Substitutions in an antibody against a helix-turn-helix transcriptional regulator

The target is a helix-turn-helix transcriptional regulator from Alcaligenaceae: MNPLTDRELDCLSWAAIGKTSWEIGAILGIAERTANFHIHNACRKLQVHGRQAAITAALQAGWLTVEPAPEKTHPPHAADTRTQQRLQGPLPGHRAAAKA

The starting Fv, whose sequentially numbered residues are marked HC (heavy chain) or LC (light chain) to distinguish them from the target's, is: VH: QVQLVQSGAEVKKPGSSVKVSCKAFGGISRIKTVSWVRQAPGQGLEWMGRISLNRGETNYAQKFQGRVTLIADKSTNTAYMELSSLRSEDTAVYYCAGIVFDESGRLKIIWGQGTMVTVSS VL: DIQMTQSPSSLSASVGDRVTITCRASQGISTGLAWYQQKPEKAPKSLIYAASTLQSGVPSRFSGSGSGTDFTLTISSLQPEDFATYYCQQAESSPMTFGGGTKVEIK

Predicted starting complex, target first:
Amino acid sequence: MNPLTDRELDCLSWAAIGKTSWEIGAILGIAERTANFHIHNACRKLQVHGRQAAITAALQAGWLTVEPAPEKTHPPHAADTRTQQRLQGPLPGHRAAAKA
Amino acid sequence: QVQLVQSGAEVKKPGSSVKVSCKAFGGISRIKTVSWVRQAPGQGLEWMGRISLNRGETNYAQKFQGRVTLIADKSTNTAYMELSSLRSEDTAVYYCAGIVFDESGRLKIIWGQGTMVTVSS
Amino acid sequence: DIQMTQSPSSLSASVGDRVTITCRASQGISTGLAWYQQKPEKAPKSLIYAASTLQSGVPSRFSGSGSGTDFTLTISSLQPEDFATYYCQQAESSPMTFGGGTKVEIK
Repeated sequence: MNPLTDRELDCLSWAAIGKTSWEIGAILGIAERTANFHIHNACRKLQVHGRQAAITAALQAGWLTVEPAPEKTHPPHAADTRTQQRLQGPLPGHRAAAKA
Repeated sequence: QVQLVQSGAEVKKPGSSVKVSCKAFGGISRIKTVSWVRQAPGQGLEWMGRISLNRGETNYAQKFQGRVTLIADKSTNTAYMELSSLRSEDTAVYYCAGIVFDESGRLKIIWGQGTMVTVSS
Repeated sequence: DIQMTQSPSSLSASVGDRVTITCRASQGISTGLAWYQQKPEKAPKSLIYAASTLQSGVPSRFSGSGSGTDFTLTISSLQPEDFATYYCQQAESSPMTFGGGTKVEIK
């Protein structure tokens, strides 16, 4: 049921945490234009315009998952932390592909 | 905080092979991609190839195709470069350069200290 | 292969000077350009990637600009520790070629 390839998912997962196409290429060992190509194909398959819409559609369909980053960037304080870090961290599933 | 540490200098005879290691230490980030770059004495930088730890994909400069092999070991966070059929022209310092993230999740490119490989009869 | 032509090959400058180094690609590389600093007997250090993104920990006097074929590294006010050789590298198409380097020397 998931129309996206592993490469398309790899690219969208890094895009979902704010990486540029250049950074995605550097991370995955592909050219920037190849990263753009995969994101474009994902947009076409999901029938949306723009990478942000593709990320949203894939998250809503359950094909991408986003987990919170470790809490090292916000020391504990009195205020509730329910807003600042919940979607900022790397995705564990895609990070694990290069796990050492 | 993240460092790339390379194996020590090597002296090799023509026709032999060398294998240089590049291990990442420190920090919370695993290495994503490792590039290998060499520098002959008094010369500029020359790109040899790249390996992605994501899916093990390699990309070699055509000049080195057939002589260079790049290997990654995710379990030890180590990359290797093997260069075969060595010639005196291969005398150079060999560097690894790696893609990692800092503690804030920003992309960083970090370099190993270099490994001198001397090829002489 | 994409050739990277770096100019000048060397320059002399005084502390406090504004220094500009250029790099030209033989074909379009979009923003796929990085800048490195190398001191004698040392490994290179990364300064800038994606043409203009300053790597964390690099002083803000360094900046990069350009896209396509023409790129510039600027040091707004040269410091004593900036005397080094600078290299550009394109990261768009294999092989990921380097420029020939620019040696920045004290005047």

All structures and binding effects here are predicted by computer, not measured at the bench.

The first trial is HC I28E, at a CDR-H1 isoleucine with no lasting target contact. In this variant, the predicted interaction is preserved. The glutamate lies against K72 in a shifted pose, but opposite charges on an exposed loop may gain little over their interactions with water. The starting Fv remains the working design.

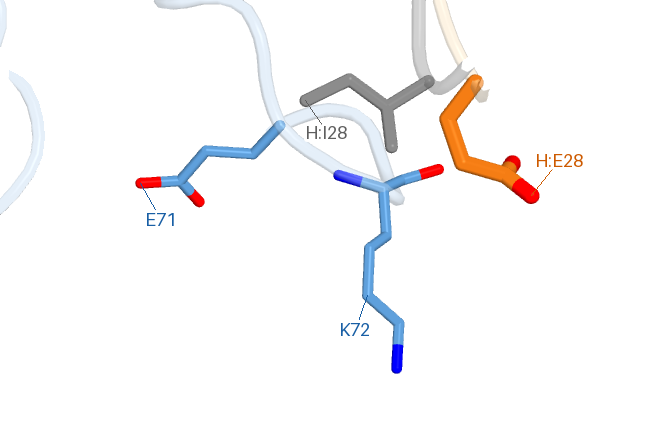
HC I28E is shown near target E71 and K72, with the old side chain gray, the new one orange and target residues blue. Here and below, any dashes link polar atoms that lie close in one sampled model; only those that persist from model to model count as bonds in the text.

HC R55E replaces a CDR-H2 arginine that forms salt bridges with D6 and D10, although it also sits near the like-charged R7. Per the model, binding falls steeply, and the antibody cannot be placed reliably. Reversing the charge probably turns attraction to the aspartates into repulsion. The arginine stays.

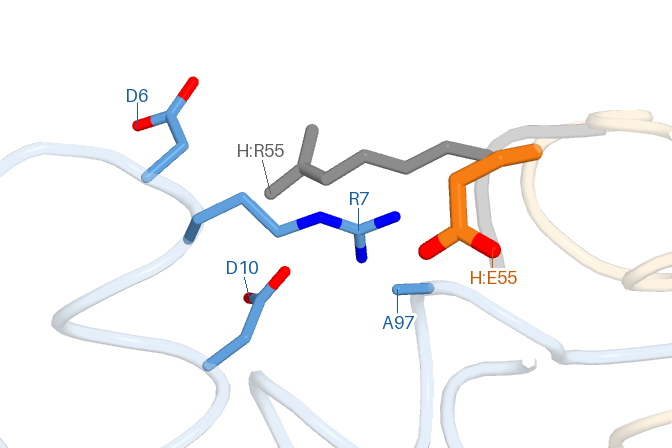
HC R55E is shown with target D6, R7 and D10.

LC A91S changes a CDR-L3 alanine that only grazes W22. It leaves the Fv a stronger predicted binder. The pose adjusts and the serine forms a hydrogen bond with W22, which likely explains the gain: a hydroxyl adds a polar partner for the tryptophan with very little bulk. LC S91 enters the working design.

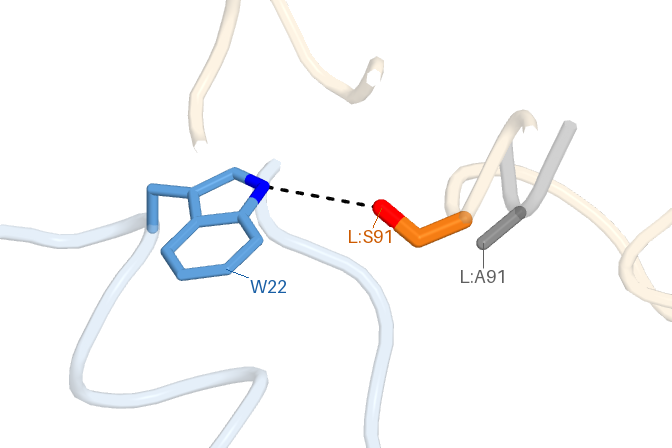
LC A91S is shown with target W22.

HC R55D/F101D replaces both the arginine paired with D6 and D10 and a CDR-H3 phenylalanine resting against W14, K19, I27 and A69. Introducing the pair sharply decreases predicted affinity, and no dependable pose emerges. One aspartate would face an acidic patch and the other a largely hydrophobic one, so either could be responsible. Both are dropped.

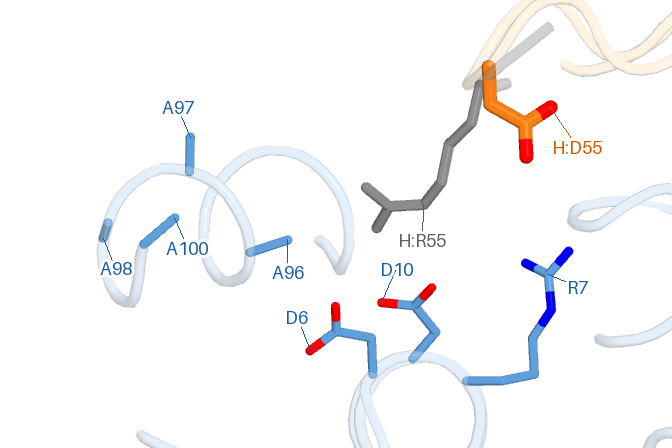
HC R55D is shown with target residues including D6, R7 and D10.

HC I99V shortens a CDR-H3 side chain that contacts A26 and I27. The predicted result is parity with the working design. Valine keeps A26 but loses I27, while HC I28 comes to touch K72. The extra carbon of isoleucine seems to matter little, and the working design is unchanged.

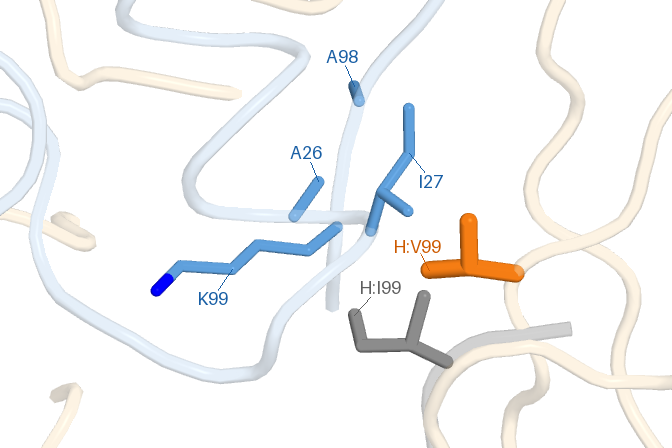
HC I99V is shown with target residues including A26 and I27.

HC N54D alters a CDR-H2 asparagine that brushes D10 and L28. In this variant, the modelled interaction holds steady. The aspartate has no persistent partner, which may be why a negative charge is tolerated here, right beside HC R55. It is not carried forward.

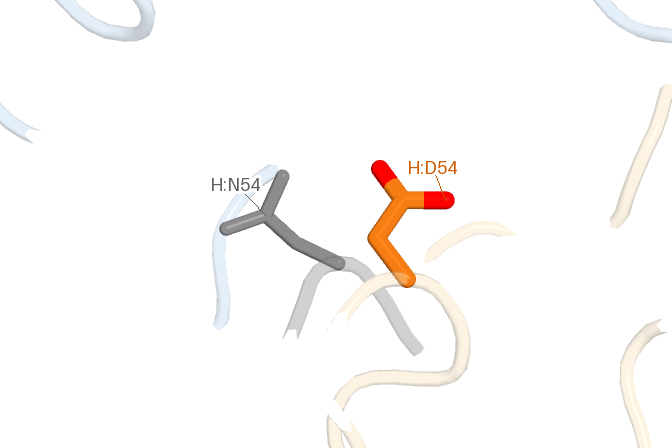
HC N54D is shown with no target residue close enough to be drawn.

LC S30L replaces a CDR-L1 serine in faint contact with E32. Per the model, binding moves upward. Leucine settles against E32 and R33, whose side chains have hydrocarbon stretches beneath their charged tips. As the pose shifts, LC T31 and LC E92 also gain hydrogen bonds to E32, so the benefit probably combines direct packing with a better seating of the light chain. LC L30 joins the working design.

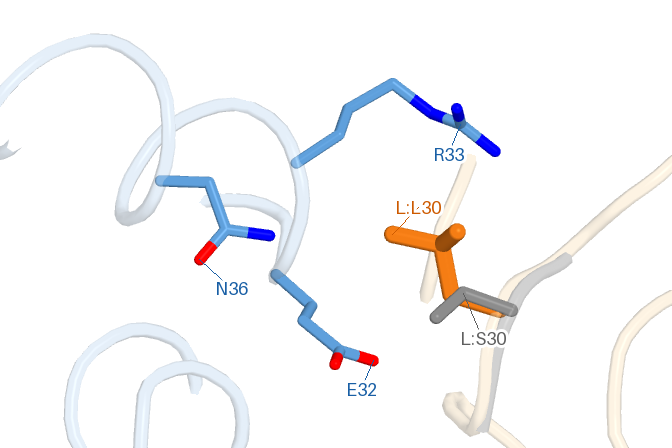
LC S30L is shown with target E32, R33 and N36.

HC K32Y changes a CDR-H1 lysine lying along I27. It leaves the Fv an equally good binder in the prediction. Tyrosine reaches W14 as well as I27, and an aromatic ring ought to suit that surface, but the added contact brings no clear gain. The lysine is retained.

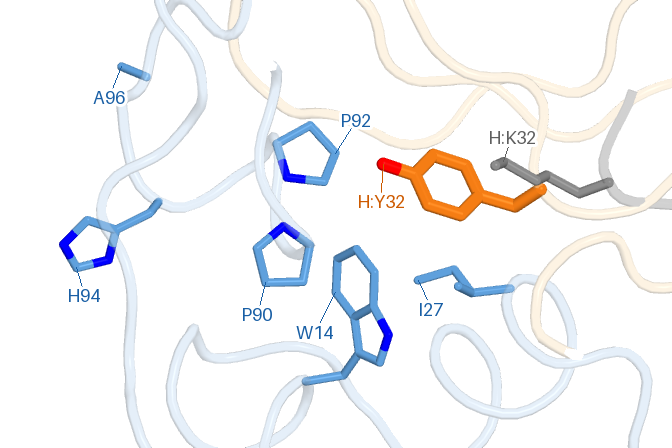
HC K32Y is shown with target residues including W14 and I27.

HC E103P replaces a CDR-H3 glutamate that leans on K72. Introducing it leaves predicted affinity essentially unchanged. Proline makes no stable contact, suggesting that the touch on K72 is worth little. The working design keeps the glutamate.

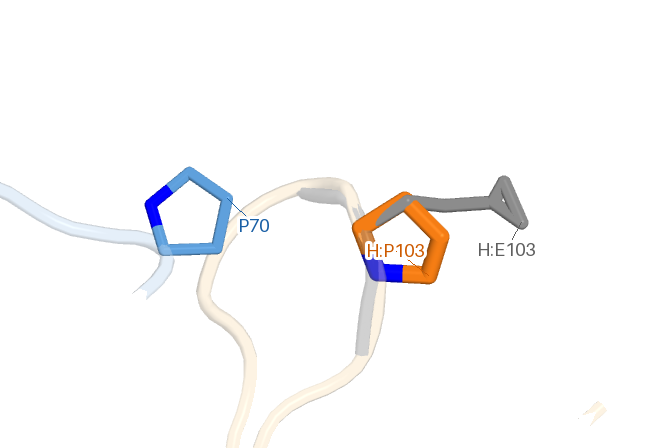
HC E103P is shown with target P70.

HC R50M changes a CDR-H2 arginine that lies against G29 and hydrogen bonds to its backbone. The prediction is parity. Methionine gives up the hydrogen bond but still covers G29, so a long side chain may be enough here. The substitution is not adopted.

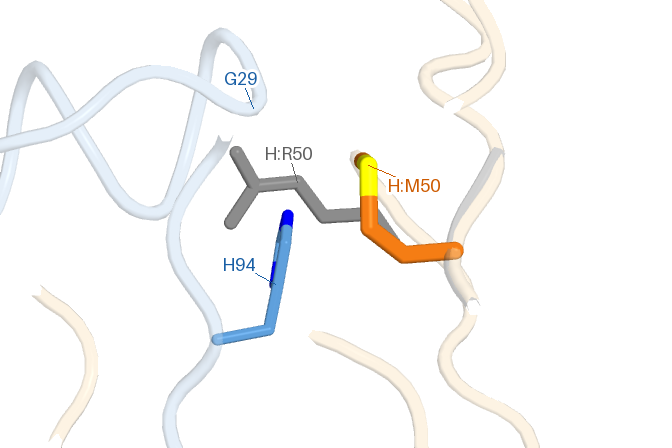
HC R50M is shown with target G29 and H94.

The next trial combines HC G27Y, at a CDR-H1 glycine that skims P76, with LC A50V, at a CDR-L2 alanine set against W22. In this variant, the predicted interaction is greatly weakened. The tyrosine meets K72 and H74, the valine still touches W22, and HC R50 gains I30. However, LC L30 loses R33 and LC T31 loses its hydrogen bonds to E32. Added bulk may unseat the light chain, though the trial cannot say which substitution is responsible. Neither is kept.

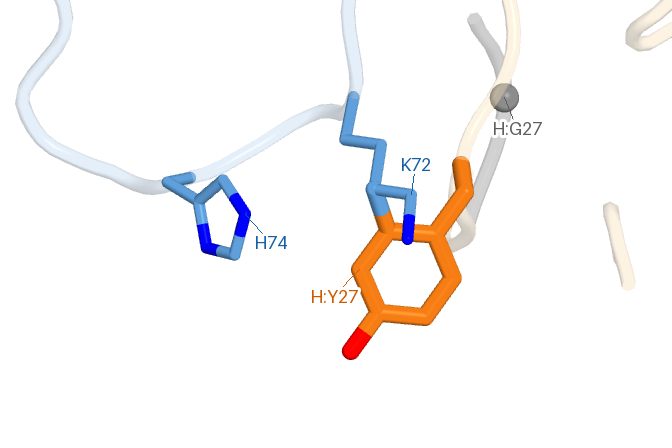
HC G27Y is shown with target K72 and H74.

HC K32Y/F101L replaces the lysine on I27 together with the phenylalanine on W14, K19 and I27. Per the model, binding rises. Tyrosine spans W14 and I27, leucine contacts only W14, and HC I28 picks up K72. Because HC K32Y alone was neutral on this same design, the gain appears to need HC F101L, either for its own sake or as a partner. Perhaps the smaller leucine lets the tyrosine fit better on their shared hydrophobic patch. Both enter the working design.

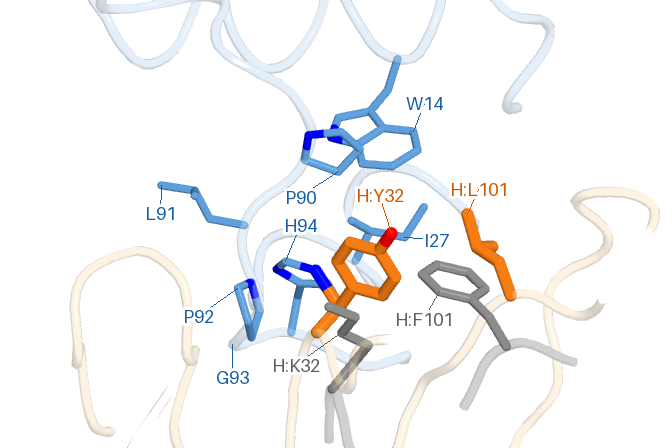
HC K32Y/F101L is shown with target residues including W14 and I27.

LC S91V replaces the serine that hydrogen bonds to W22. It leaves the Fv a weaker predicted binder. Valine touches the tryptophan but cannot form that bond. HC R55 regains a salt bridge to D6, while HC I28 loses K72 and T73 and LC G28 loses its backbone bond to R33. Serine has now outperformed both alanine and valine, which points to its hydroxyl as the useful feature, and it stays.

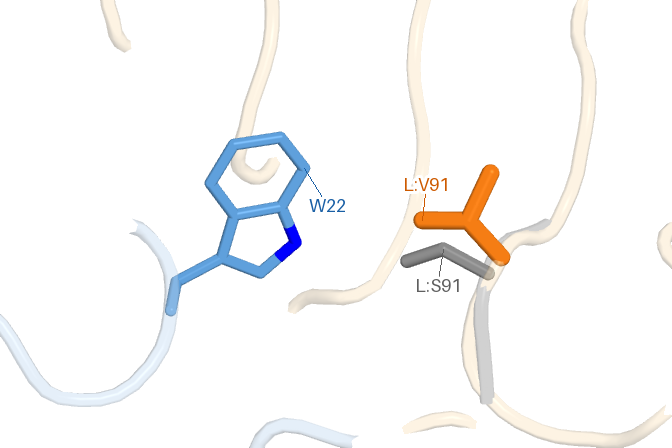
LC S91V is shown with target W22.

HC T33Q/L101Q changes a CDR-H1 threonine hydrogen bonded to the A26 backbone, along with the leucine on W14. Introducing the pair greatly decreases predicted affinity. The antibody takes a different pose, in which HC Q33 has no lasting partner and HC Q101 just reaches K19. Losing either the short polar anchor or the hydrophobic cover on W14 could account for this. The pair is discarded.

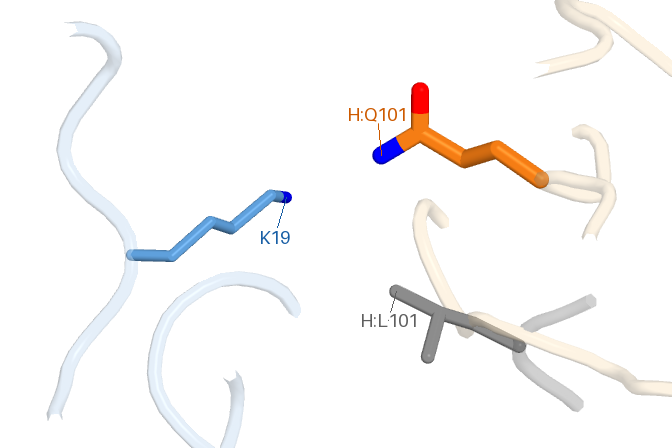
HC L101Q is shown with target K19.

HC E103P is tried again, now that the glutamate forms a salt bridge with K72 in the working design. The prediction is again parity. Proline has no regular partner, and HC I28 also slips off K72 and T73. Contacts with this target loop look dispensable, and the glutamate remains.

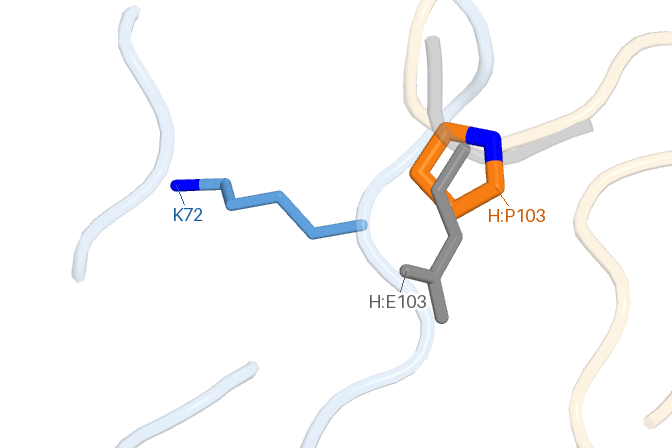
HC E103P is shown with target K72.

HC T33I/S52N replaces the threonine bonded to A26 and a CDR-H2 serine that lightly touches L28. In this variant, the predicted interaction is weakened. The pose changes, with isoleucine against W14 and I27 and asparagine against W14. These new contacts may not repay the lost backbone hydrogen bond, although the effects of the two substitutions cannot be separated. Neither is carried forward.

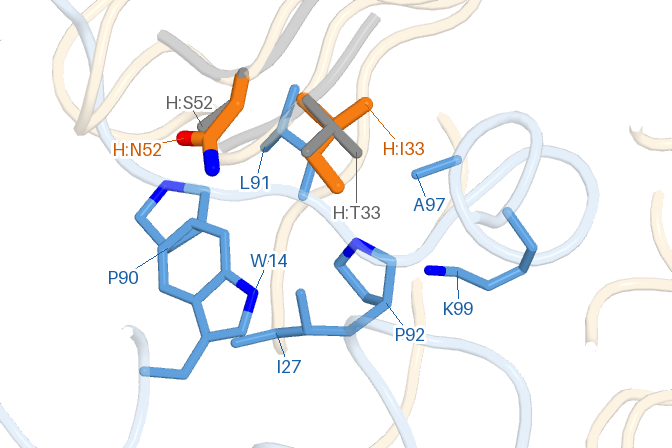
HC T33I/S52N is shown with target residues including W14 and I27.

HC I99V/E103P changes both the isoleucine on A26 and I27 and the glutamate paired with K72. Per the model, binding moves neither up nor down. Valine holds A26 and I27, while proline only grazes P76. HC I28 loses K72 and T73, and LC G28 loses its bond to R33, with no evident cost. This agrees with each substitution being neutral alone, and the working design stands.

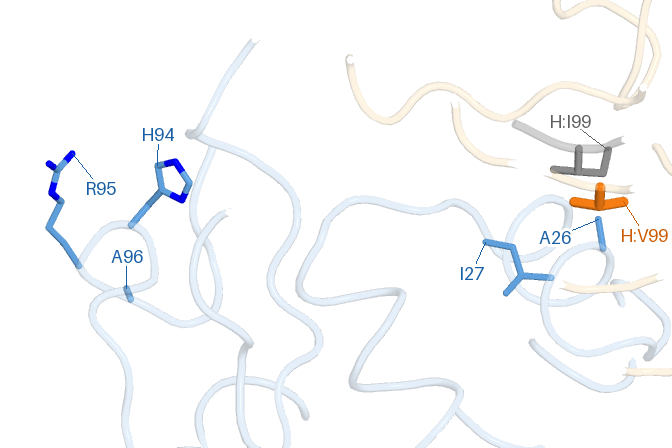
HC I99V is shown with target residues including A26 and I27.

HC Y32P replaces the tyrosine spanning W14 and I27. It leaves the Fv a weaker binder in the prediction. Proline keeps only I27, while HC I99 loses I27 and HC I28 loses T73. Its short ring does not reach W14, and its constrained backbone may also distort CDR-H1. The tyrosine stays.

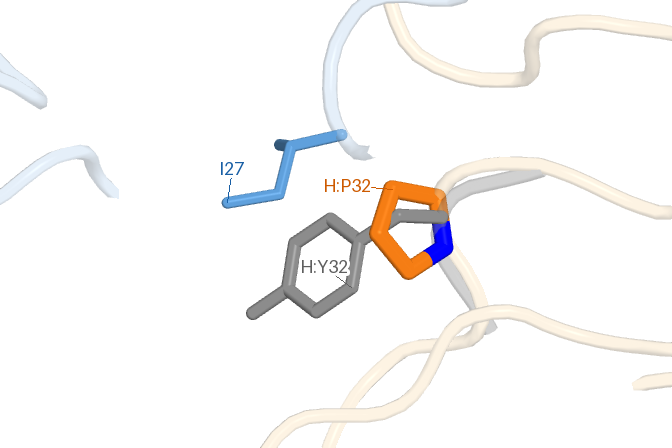
HC Y32P is shown with target I27.

The best design overall carries HC K32Y/F101L and LC S30L/A91S. It has a confidently modelled interface and is predicted to bind far better than the starting Fv.

Its sequence is: VH: QVQLVQSGAEVKKPGSSVKVSCKAFGGISRIYTVSWVRQAPGQGLEWMGRISLNRGETNYAQKFQGRVTLIADKSTNTAYMELSSLRSEDTAVYYCAGIVLDESGRLKIIWGQGTMVTVSS VL: DIQMTQSPSSLSASVGDRVTITCRASQGILTGLAWYQQKPEKAPKSLIYAASTLQSGVPSRFSGSGSGTDFTLTISSLQPEDFATYYCQQSESSPMTFGGGTKVEIK

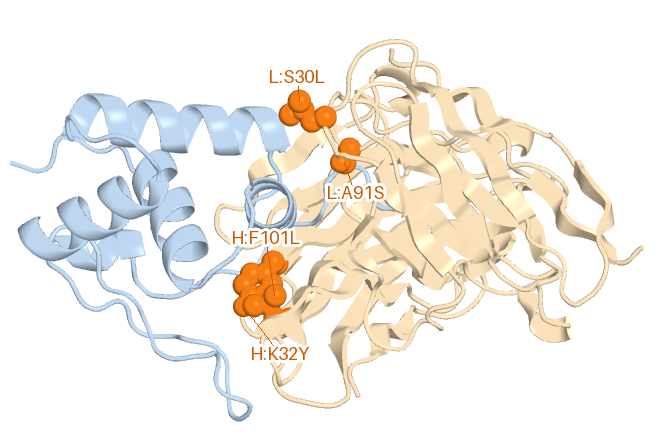
The final complex is shown with the target pale blue, the binder pale orange and the side chains that differ from the start as orange spheres.

Against this target, the predictions favor arginine at HC 55 facing the acidic D6 and D10, and hydrophobic cover over W14 and I27, best supplied by HC Y32 and HC L101 together. On the light chain, they favor a small hydroxyl at LC 91 for W22 and a leucine at LC 30 against E32 and R33, supported by hydrogen bonds from LC T31 and LC E92. HC T33, bonded to the A26 backbone, seems worth keeping, although it was only changed alongside other residues.

The predictions argue against an acid at HC 55, valine at LC 91 and proline at HC 32. Polar residues at HC 101 and extra bulk at HC 27 or LC 50 are also suspect, on evidence from paired substitutions only. The changes tried at HC 28, 50, 54, 99 and 103 make little predicted difference, and contacts with the target loop around K72 appear to offer little.